# Building a three-helix contact surface against a GNAT acetyltransferase

The starting design was a 90-residue minibinder posed against a GNAT family N-acetyltransferase from Xanthobacteraceae.

Target sequence: MNLTLHAPCNRVDLGEVYGEVSPFKWTVACQQLRMGPSYAVRDAGARALACGGFIPLGDAWENWFHAAPAAAPHMRRVLALARLTFADLPHSDPRPVETIVRTPAGARIARLLGFRRALAIDGLEIWRRDPWAVS

Starting design: MSEKKKKKLIKIHEKRIDEHFKKRGLNDDRSKIVRRLALSFAHSLIYLIADDDDDDDDDDEEKLEKGFDLLLKNVDNSKEFIDFYFKNFQ

Computed backbone of the complex, before any changes:
């Protein structure tokens, strides 16, 4: 299956990836699209499998990411496309990239994307990478 | 409200959060995580309140002040704040 990377992510992409979510969570997710660069990974039928992006947050970029259940058999390809998005971050803003990790699966994904664990407490972790690190 | 003004509000309130953590000596590992979540909450709050397409900017500023007062009150109870955040904003 051929997957393609698109920018920016739009509300249709979000809806296809999130499915059923509370109106409050939906509203917050839509606002995330306006806070920084965003991306969607779509399948050959133009249906979104995953969405992600970057938000400037204090002294770091927050990397957010959501995948539909249908993305699971394609996750290696999804992550290969996601790795390309770091290069698009503006060189005028050299902040490190951070992401929140709450599960072992999330930690494996973060490691494959070049993050390293920076902080851990009570099963909640902050993982960090340089935005343009060689990967 | 314009995107430029929202970004300015973000800077103001990020500084407000940072000053609160400094003033209260909140610098342990748990506090570092709480600070990060508080920044995320602040961004969401600004966009939820200020991006509403209403004509009453004075109400927006008042709502933001109340929201930030509640936020800062809750970050002092770090474990409680983390639980609150993931129940309501994840």
């Amino acid at each position: 299956m051929n997957l393609t990377l698109h920018a920016p992510c739009n509300r249709v992409d979000l809806g296809e990836v999130y499915g059923e979510v509370s109106p409050f969570k939906w509203t917050v997710a839509c606002q995330q699209l306006r806070m920084g660069p965003s991306y969607a990974v779509r399948d050959a039928g133009a249906r979104a499998l995953a969405c992600g992006g970057f938000i400037p947050l204090g002294d770091a970029w927050e990397n957010w990411f959501h995948a539909a259940p249908a993305a699971a058999p394609h996750m290696r390809r999804v992550l290969a496309l996601a790795r390309l998005t770091f290069a698009d971050l503006p060189h005028s803003d050299p902040r490190p990239v951070e992401t929140i990790v709450r599960t072992p699966a999330g930690a494996r994904i973060a490691r494959l994307l070049g993050f390293r664990r920076a902080l851990a407490i009570d099963g909640l972790e902050i993982w960090r990478r340089d935005p343009w690190a060689v990967s | 409200m314009s995107e430029k003004k929202k970004k300015k509000l973000i800077k103001i309130h990020e500084k407000r959060i940072d000053e609160h953590f400094k003033k209260r000596g909140l610098n342990d590992d748990r506090s570092k995580i709480v600070r990060r979540l508080a920044l995320s909450f602040a961004h969401s709050l600004i966009y939820l309140i200020a991006d509403d397409d209403d004509d009453d900017d004075d109400d927006d500023e008042e709502k933001l002040e109340k929201g930030f007062d509640l936020l800062l009150k809750n970050v002092d109870n770090s474990k409680e704040f983390i639980d609150f955040y993931f129940k309501n904003f994840q």

Helix 2 of the binder supplied most of the contacts. Its Ile33 sat among the target's Leu119, Ile121, Leu124 and Ile126, and its Leu39 lay against the target's Leu57. Arg36 paired with the target's Glu62 and Glu98, while Asp51, further along the helix, paired with the target's Arg34. Helix 1 reached Arg34 and Gly58, and helix 4 covered Leu124, Arg102 and Phe24. The structures are models, and every gain, loss or tie below is likewise a computed estimate, not a measurement.

## The middle of helix 2

The first variant was Ser44→Asn, and its predicted binding was stronger, so Asn44 was carried forward. Ser44 had only grazed the target's Val28 and Met35. Asn44 made a hydrogen bond to the target's Gln31, probably because its longer amide side chain could meet another amide.

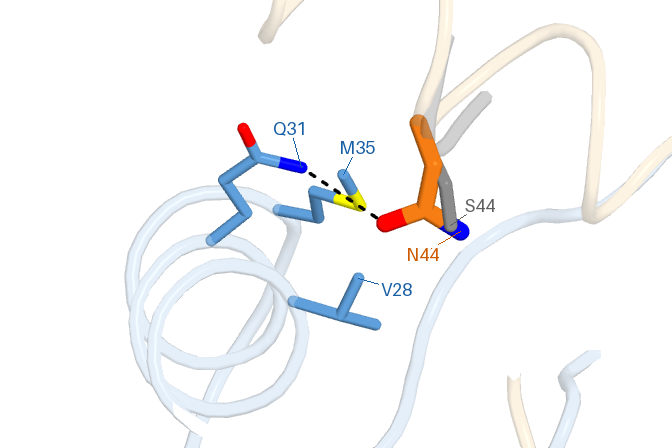
Ser44→Asn in close-up, with the old side chain gray, the new one orange and the target's Val28, Gln31 and Met35 blue. The close-ups each come from a single predicted structure, whose polar contacts are dashed; some don't hold up in repeat predictions, and the text doesn't count them.

Next came Leu39→Lys, which was predicted to impair binding and was dropped. Leu39 had rested on the target's Leu57. Lys39 still touched that leucine, but the salt bridge between the binder's Arg35 and the target's Asp59 disappeared. A charged side chain is likely a poorer partner for leucine than another leucine.

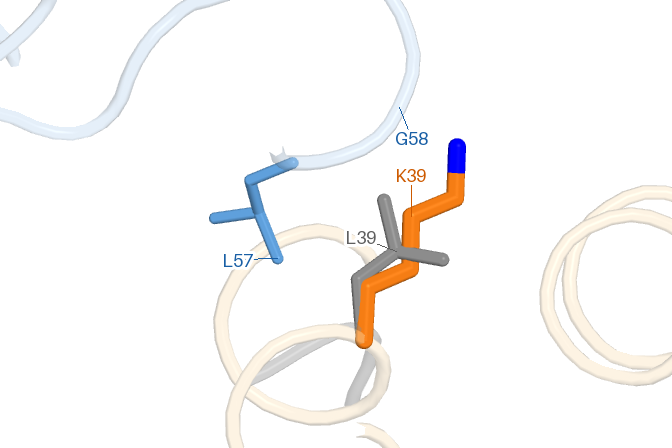
Leu39→Lys beside the target's Leu57 and Gly58.

## Arg34 on one side, Glu62 and Glu98 on the other

Lys6→Met + Asp51→Asn + Phe86→Trp + Asn88→Tyr was inferior by the score, and Asn44 alone remained the best design so far. Met6 removed a like-charged neighbor of the target's Arg34. Asn51, however, had only a hydrogen bond to Arg34 where Asp51 had a salt bridge, a plausible cost. On helix 4, Trp86 kept Arg102 and Leu124 but lost Ile100, and Tyr88 covered Phe24 as Asn88 had. The four effects cannot be separated.

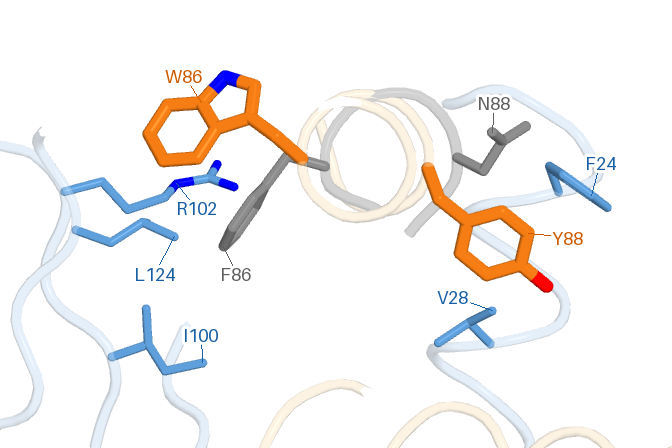
Phe86→Trp and Asn88→Tyr near the target's Phe24, Val28, Ile100, Arg102 and Leu124.

Arg30→Tyr + Arg36→Trp + Ile82→Met + Phe86→Trp was predicted to bind far more weakly, and was not kept. The model gave no trustworthy placement, so new contacts cannot be described. Among the old ones, Arg30 had paired with the target's Asp122, and Arg36 with Glu62 and Glu98. Neither tyrosine nor tryptophan can replace those positive charges, which may be part of the problem.

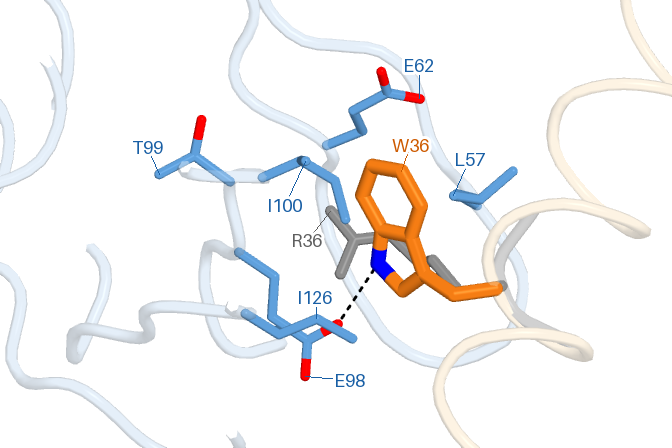
Arg36→Trp near the target's Leu57, Glu62, Glu98, Thr99, Ile100 and Ile126.

Arg36→His + Leu39→Ala + Tyr47→Asn also left the modelled interaction much weaker, and the best design so far stood. Again the pose was unreliable. The originals were Arg36 at the two glutamates, Leu39 on Leu57, and Tyr47 against the target's Gln31, Arg34 and Met35. All three replacements were smaller, so lost contact area is a reasonable suspect.

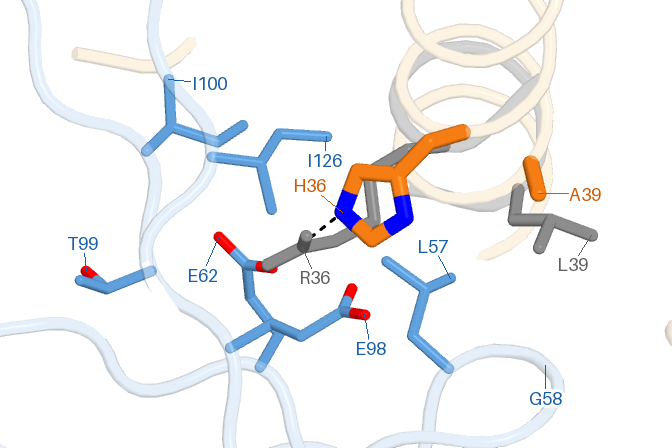
Arg36→His and Leu39→Ala near the target's Leu57, Gly58, Glu62, Glu98, Thr99, Ile100 and Ile126.

With Lys6→Tyr + Ser40→Glu + Tyr47→His, predicted binding was again far weaker, and the variant was set aside. Its pose could not be trusted either. Ser40 had just reached the target's Leu57, on the side of helix 2 that faces Glu62. An added acid there may have been repelled, though the changes at Lys6 and Tyr47 could matter as much.

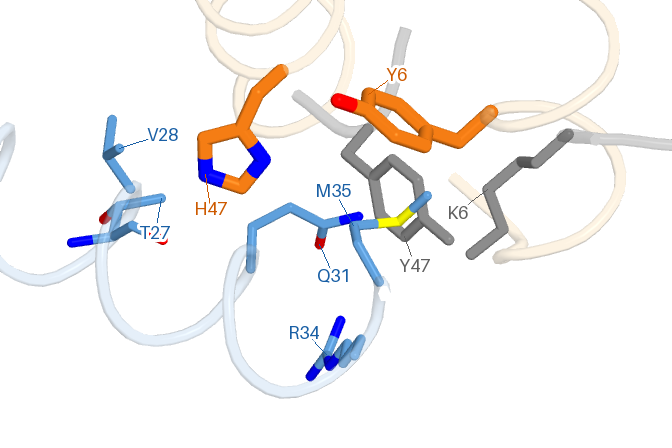
Tyr47→His and Lys6→Tyr near the target's Thr27, Val28, Gln31, Arg34 and Met35.

## Helix 4 at Ile100, helix 2 at Leu57

Phe86→Leu, tried alone, was a tie by the score, and Phe86 stayed. The phenylalanine had packed against the target's Ile100, Arg102 and Leu124; the leucine kept the last two. Both are hydrophobic, which may be why the swap cost so little.

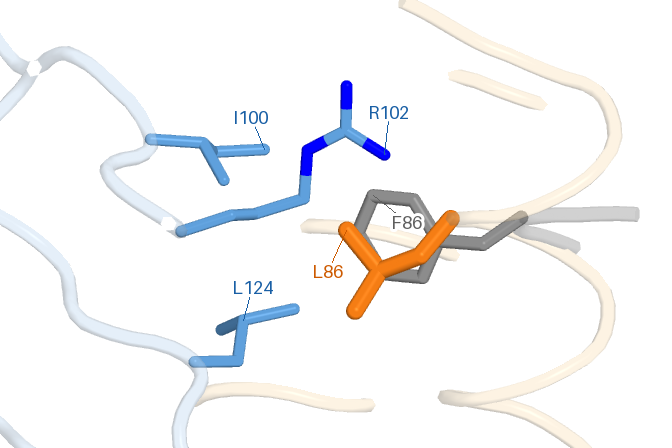
Phe86→Leu beside the target's Ile100, Arg102 and Leu124.

Glu3→Trp + Asp29→Asn + Arg35→Ser + Leu37→Lys was predicted to impair binding severely, and none of it was adopted. No dependable pose emerged. Glu3 had paired with the target's Arg34 and Arg35 with Asp59, while Asp29 lay on Leu119 and Ile121 and Leu37 skimmed Ile100. Trp3 and Ser35 carry no charge, so both salt bridges were necessarily given up, a likely contributor.

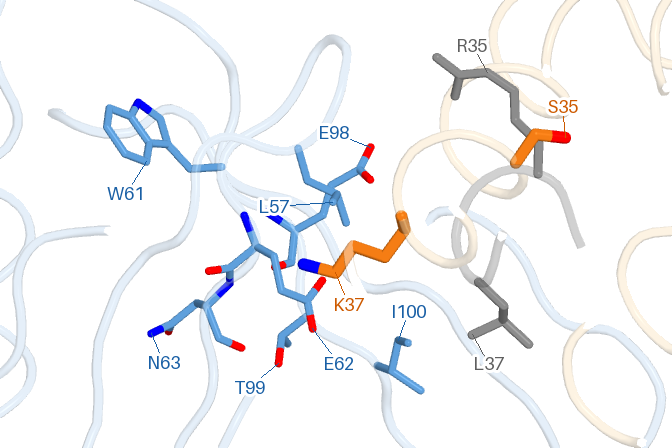
Leu37→Lys and Arg35→Ser, laid onto the earlier design's pose, near the target's Leu57, Trp61, Glu62, Asn63, Glu98, Thr99 and Ile100.

Glu14→Asp + Arg36→Asp + Ser40→Arg was predicted to bind more weakly, so the best design so far was unchanged. The binder shifted on the target. Asp14 lost the hydrogen bond to the backbone of Gly58, and Asp36 touched only Leu57. Arg40, in contrast, gained a salt bridge with Glu62, a hydrogen bond to Gln32 and contact with Ile55. Reversing the charge at position 36, opposite two glutamates, is the likeliest cost.

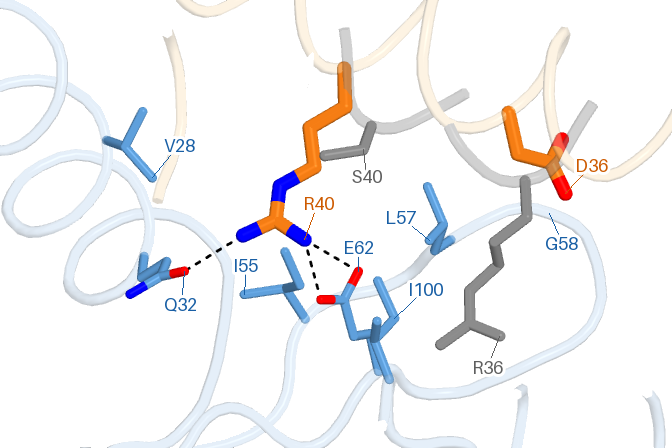
Arg36→Asp and Ser40→Arg near the target's Val28, Gln32, Ile55, Leu57, Gly58, Glu62 and Ile100.

His43→Tyr, a single change, was inferior by the score, and His43 was retained. Tyr43 actually touched more of the target, adding Ile55, Pro56 and a hydrogen bond to the Pro56 backbone to the histidine's Met35 and Leu57. Elsewhere, Glu14 lost its hydrogen bond to the Gly58 backbone. The contacts do not clearly explain the result.

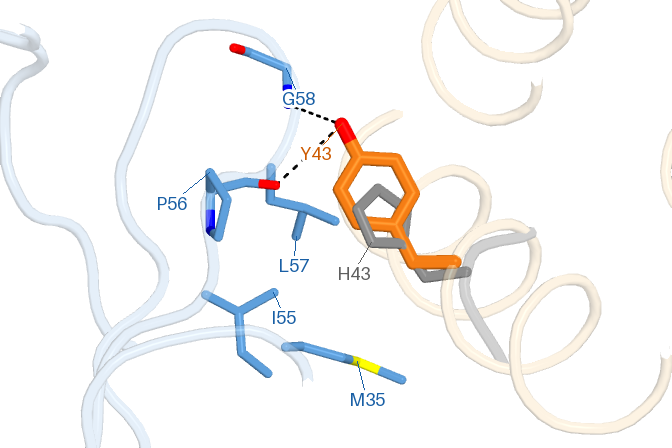
His43→Tyr near the target's Met35, Ile55, Pro56, Leu57 and Gly58.

## The Leu119 to Ile126 strands and helix 4

For Asp29→Glu + Ile33→Val + Tyr47→Glu + Phe86→Asn, the modelled interaction was far weaker, and the variant was dropped. Val33 kept the target's Leu119 and Ile121 but lost Leu124 and Ile126. Glu47 gained a salt bridge with Arg34, yet Glu3's own bridge to Arg34 and Asn44's hydrogen bond to Gln31 vanished. Asn86 met only Arg102. Less hydrophobic cover is a fair guess at the cause, shared among several positions.

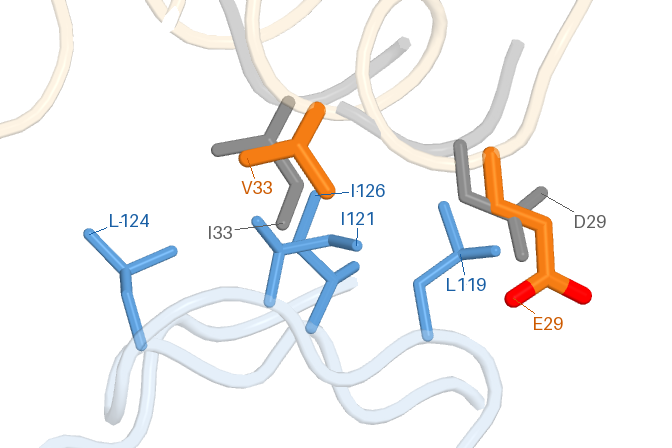
Ile33→Val and Asp29→Glu near the target's Leu119, Ile121, Leu124 and Ile126.

Glu14→Asp + Phe86→Val + Asn88→Tyr was predicted to improve binding, and all three changes were carried forward. Val86 kept only Arg102, and Asp14 barely reached Gly58. Tyr88 stayed on Phe24, where an aromatic ring may suit another ring. Ser40 now rested on Leu57 and Gln90 on Ile100. Which change helped is unresolved.

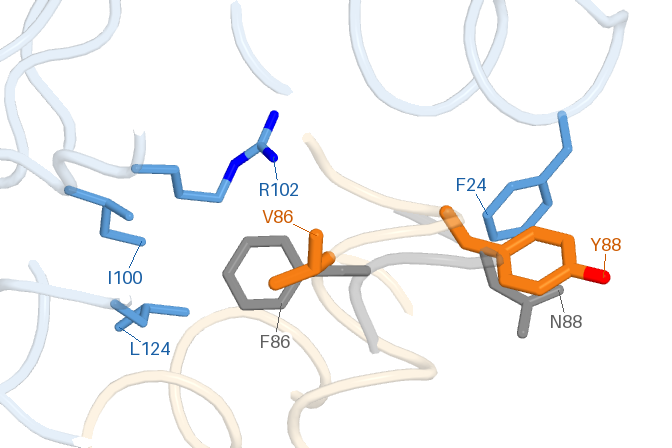
Phe86→Val and Asn88→Tyr near the target's Phe24, Ile100, Arg102 and Leu124.

On this new background, Ile33→Val + Leu48→Phe + Asp51→Pro + Ile82→Ala was predicted to bind far more weakly and was rejected. Val33 held on to Leu119 and Ile121, and Phe48 reached Phe24 and Thr27. Pro51 lost the salt bridge with Arg34, and Arg30 lost its bridge to Asp122. Proline generally disrupts helices, so it is a prime suspect, though not an isolated one.

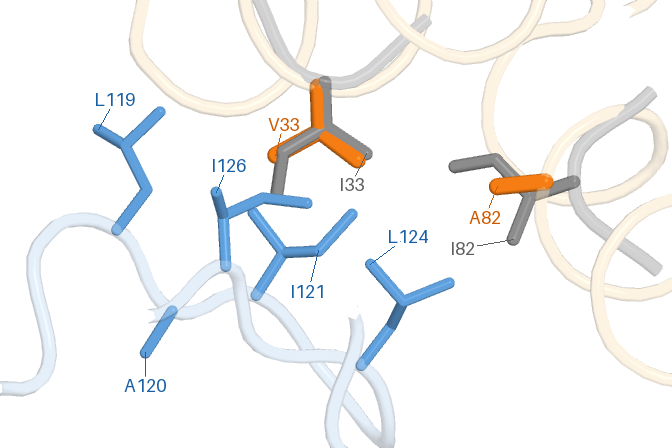
Ile33→Val and Ile82→Ala near the target's Leu119, Ala120, Ile121, Leu124 and Ile126.

Arg30→His + Leu37→Phe + Ser40→Thr + Asp51→Ala was much inferior by the score, and the best design so far held. Phe37 gained Ile100 and Leu124, while His30 kept Ile121 but not the salt bridge with Asp122. Ala51 had no steady contact. Alanine cannot pair with Arg34, which may account for some of the loss.

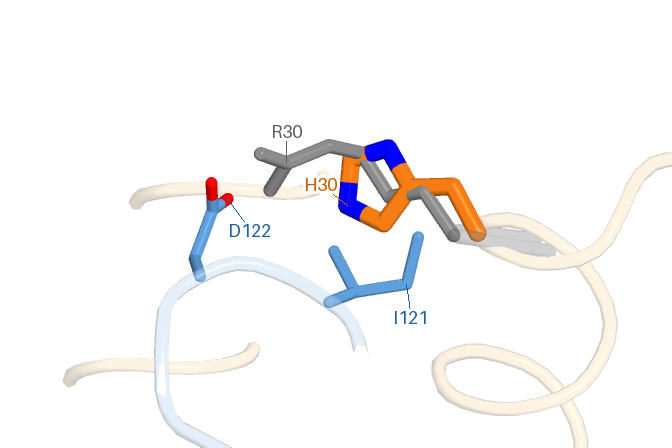
Arg30→His beside the target's Ile121 and Asp122.

## From Glu62 across to Phe24

Lys6→Met + Arg30→Glu + Ser40→Arg + Gln90→Leu gave stronger predicted binding, and all four changes were kept. Arg40 formed a salt bridge with Glu62 and a hydrogen bond to Gln32, and lay along Ile55 and Leu57. Opposite charges make it a natural candidate for the gain, but it was not tested alone. Met6 removed the like charge near Arg34, and Leu90 kept Ile100 and Arg102. Glu30 gave up the bridge to Asp122 yet stayed on Ile121, and Asp29 gained a hydrogen bond to the Ala120 backbone.

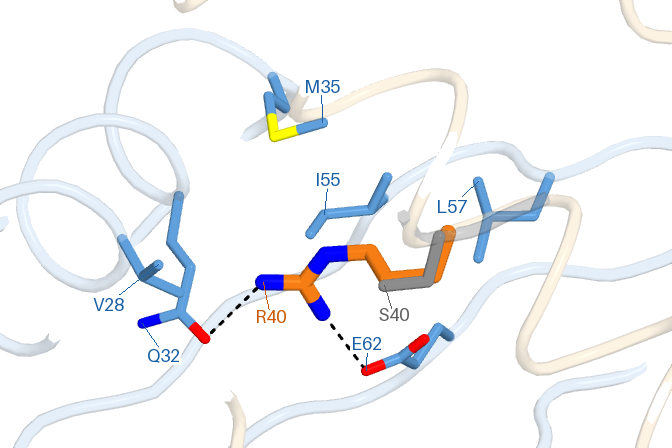
Ser40→Arg near the target's Val28, Gln32, Met35, Ile55, Leu57 and Glu62.

Leu48→Phe on its own left predicted binding about the same, and Leu48 stayed. Phe48 packed on Phe24, Thr27 and Gln31, where Leu48 had only brushed Thr27 and Gln31. The extra contact brought no predicted benefit, and the contacts do not show why.

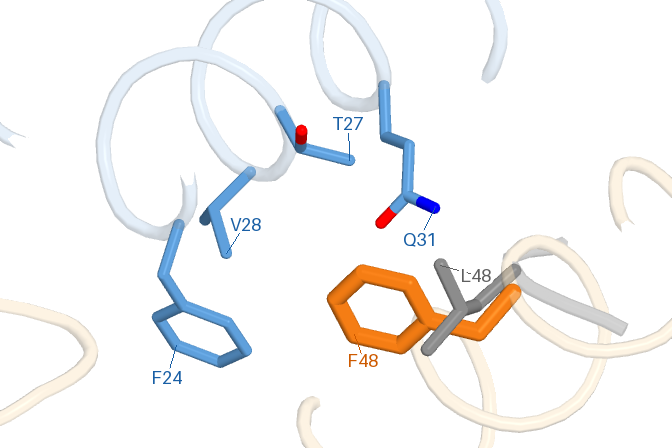
Leu48→Phe near the target's Phe24, Thr27, Val28 and Gln31.

The overall best was therefore the variant that introduced Met6, Glu30, Arg40 and Leu90 on top of Asn44, Asp14, Val86 and Tyr88. It was predicted to bind far more tightly than the starting design.

Final design: MSEKKMKKLIKIHDKRIDEHFKKRGLNDDESKIVRRLALRFAHNLIYLIADDDDDDDDDDEEKLEKGFDLLLKNVDNSKEFIDFYVKYFL

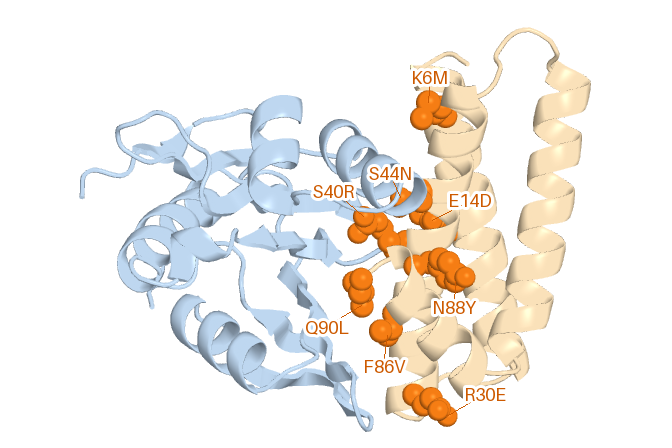
The whole final complex, with the target pale blue, the binder pale orange and the side chains that differ from the start shown as orange spheres.

## What this target wants from a binder

The predictions favor a helix 2 with a greasy center and charges matched to the target. Ile33 fills the pocket of Leu119, Ile121, Leu124 and Ile126; valine there appeared only in weaker combinations. Leu39 should stay hydrophobic, since lysine alone did worse.

Basic side chains suit the acidic patch: Arg35 toward Asp59, Arg36 toward Glu98, Arg40 toward Glu62. Every replacement of Arg36 came in a weaker variant, always with other changes. Arg40 appeared once in a weaker set, beside Asp36, and once in a stronger one. At the other end, Asp51 suits Arg34, and its neutral replacements all came in weaker sets. Tyr47 likewise had no successful substitute, though none was tested alone.

Asn44, facing Gln31, has the clearest support, as a single change with a predicted gain. His43 is better left alone than made tyrosine.

Helix 4 looks more forgiving. Position 86 tolerated leucine, and valine belonged to a stronger set, while Tyr88 opposite Phe24 appeared in both weaker and stronger company. What to avoid is an acid at position 36, proline within helix 2, and the assumption that more contact means tighter predicted binding: Tyr43 and Phe48 both added contact without any predicted gain.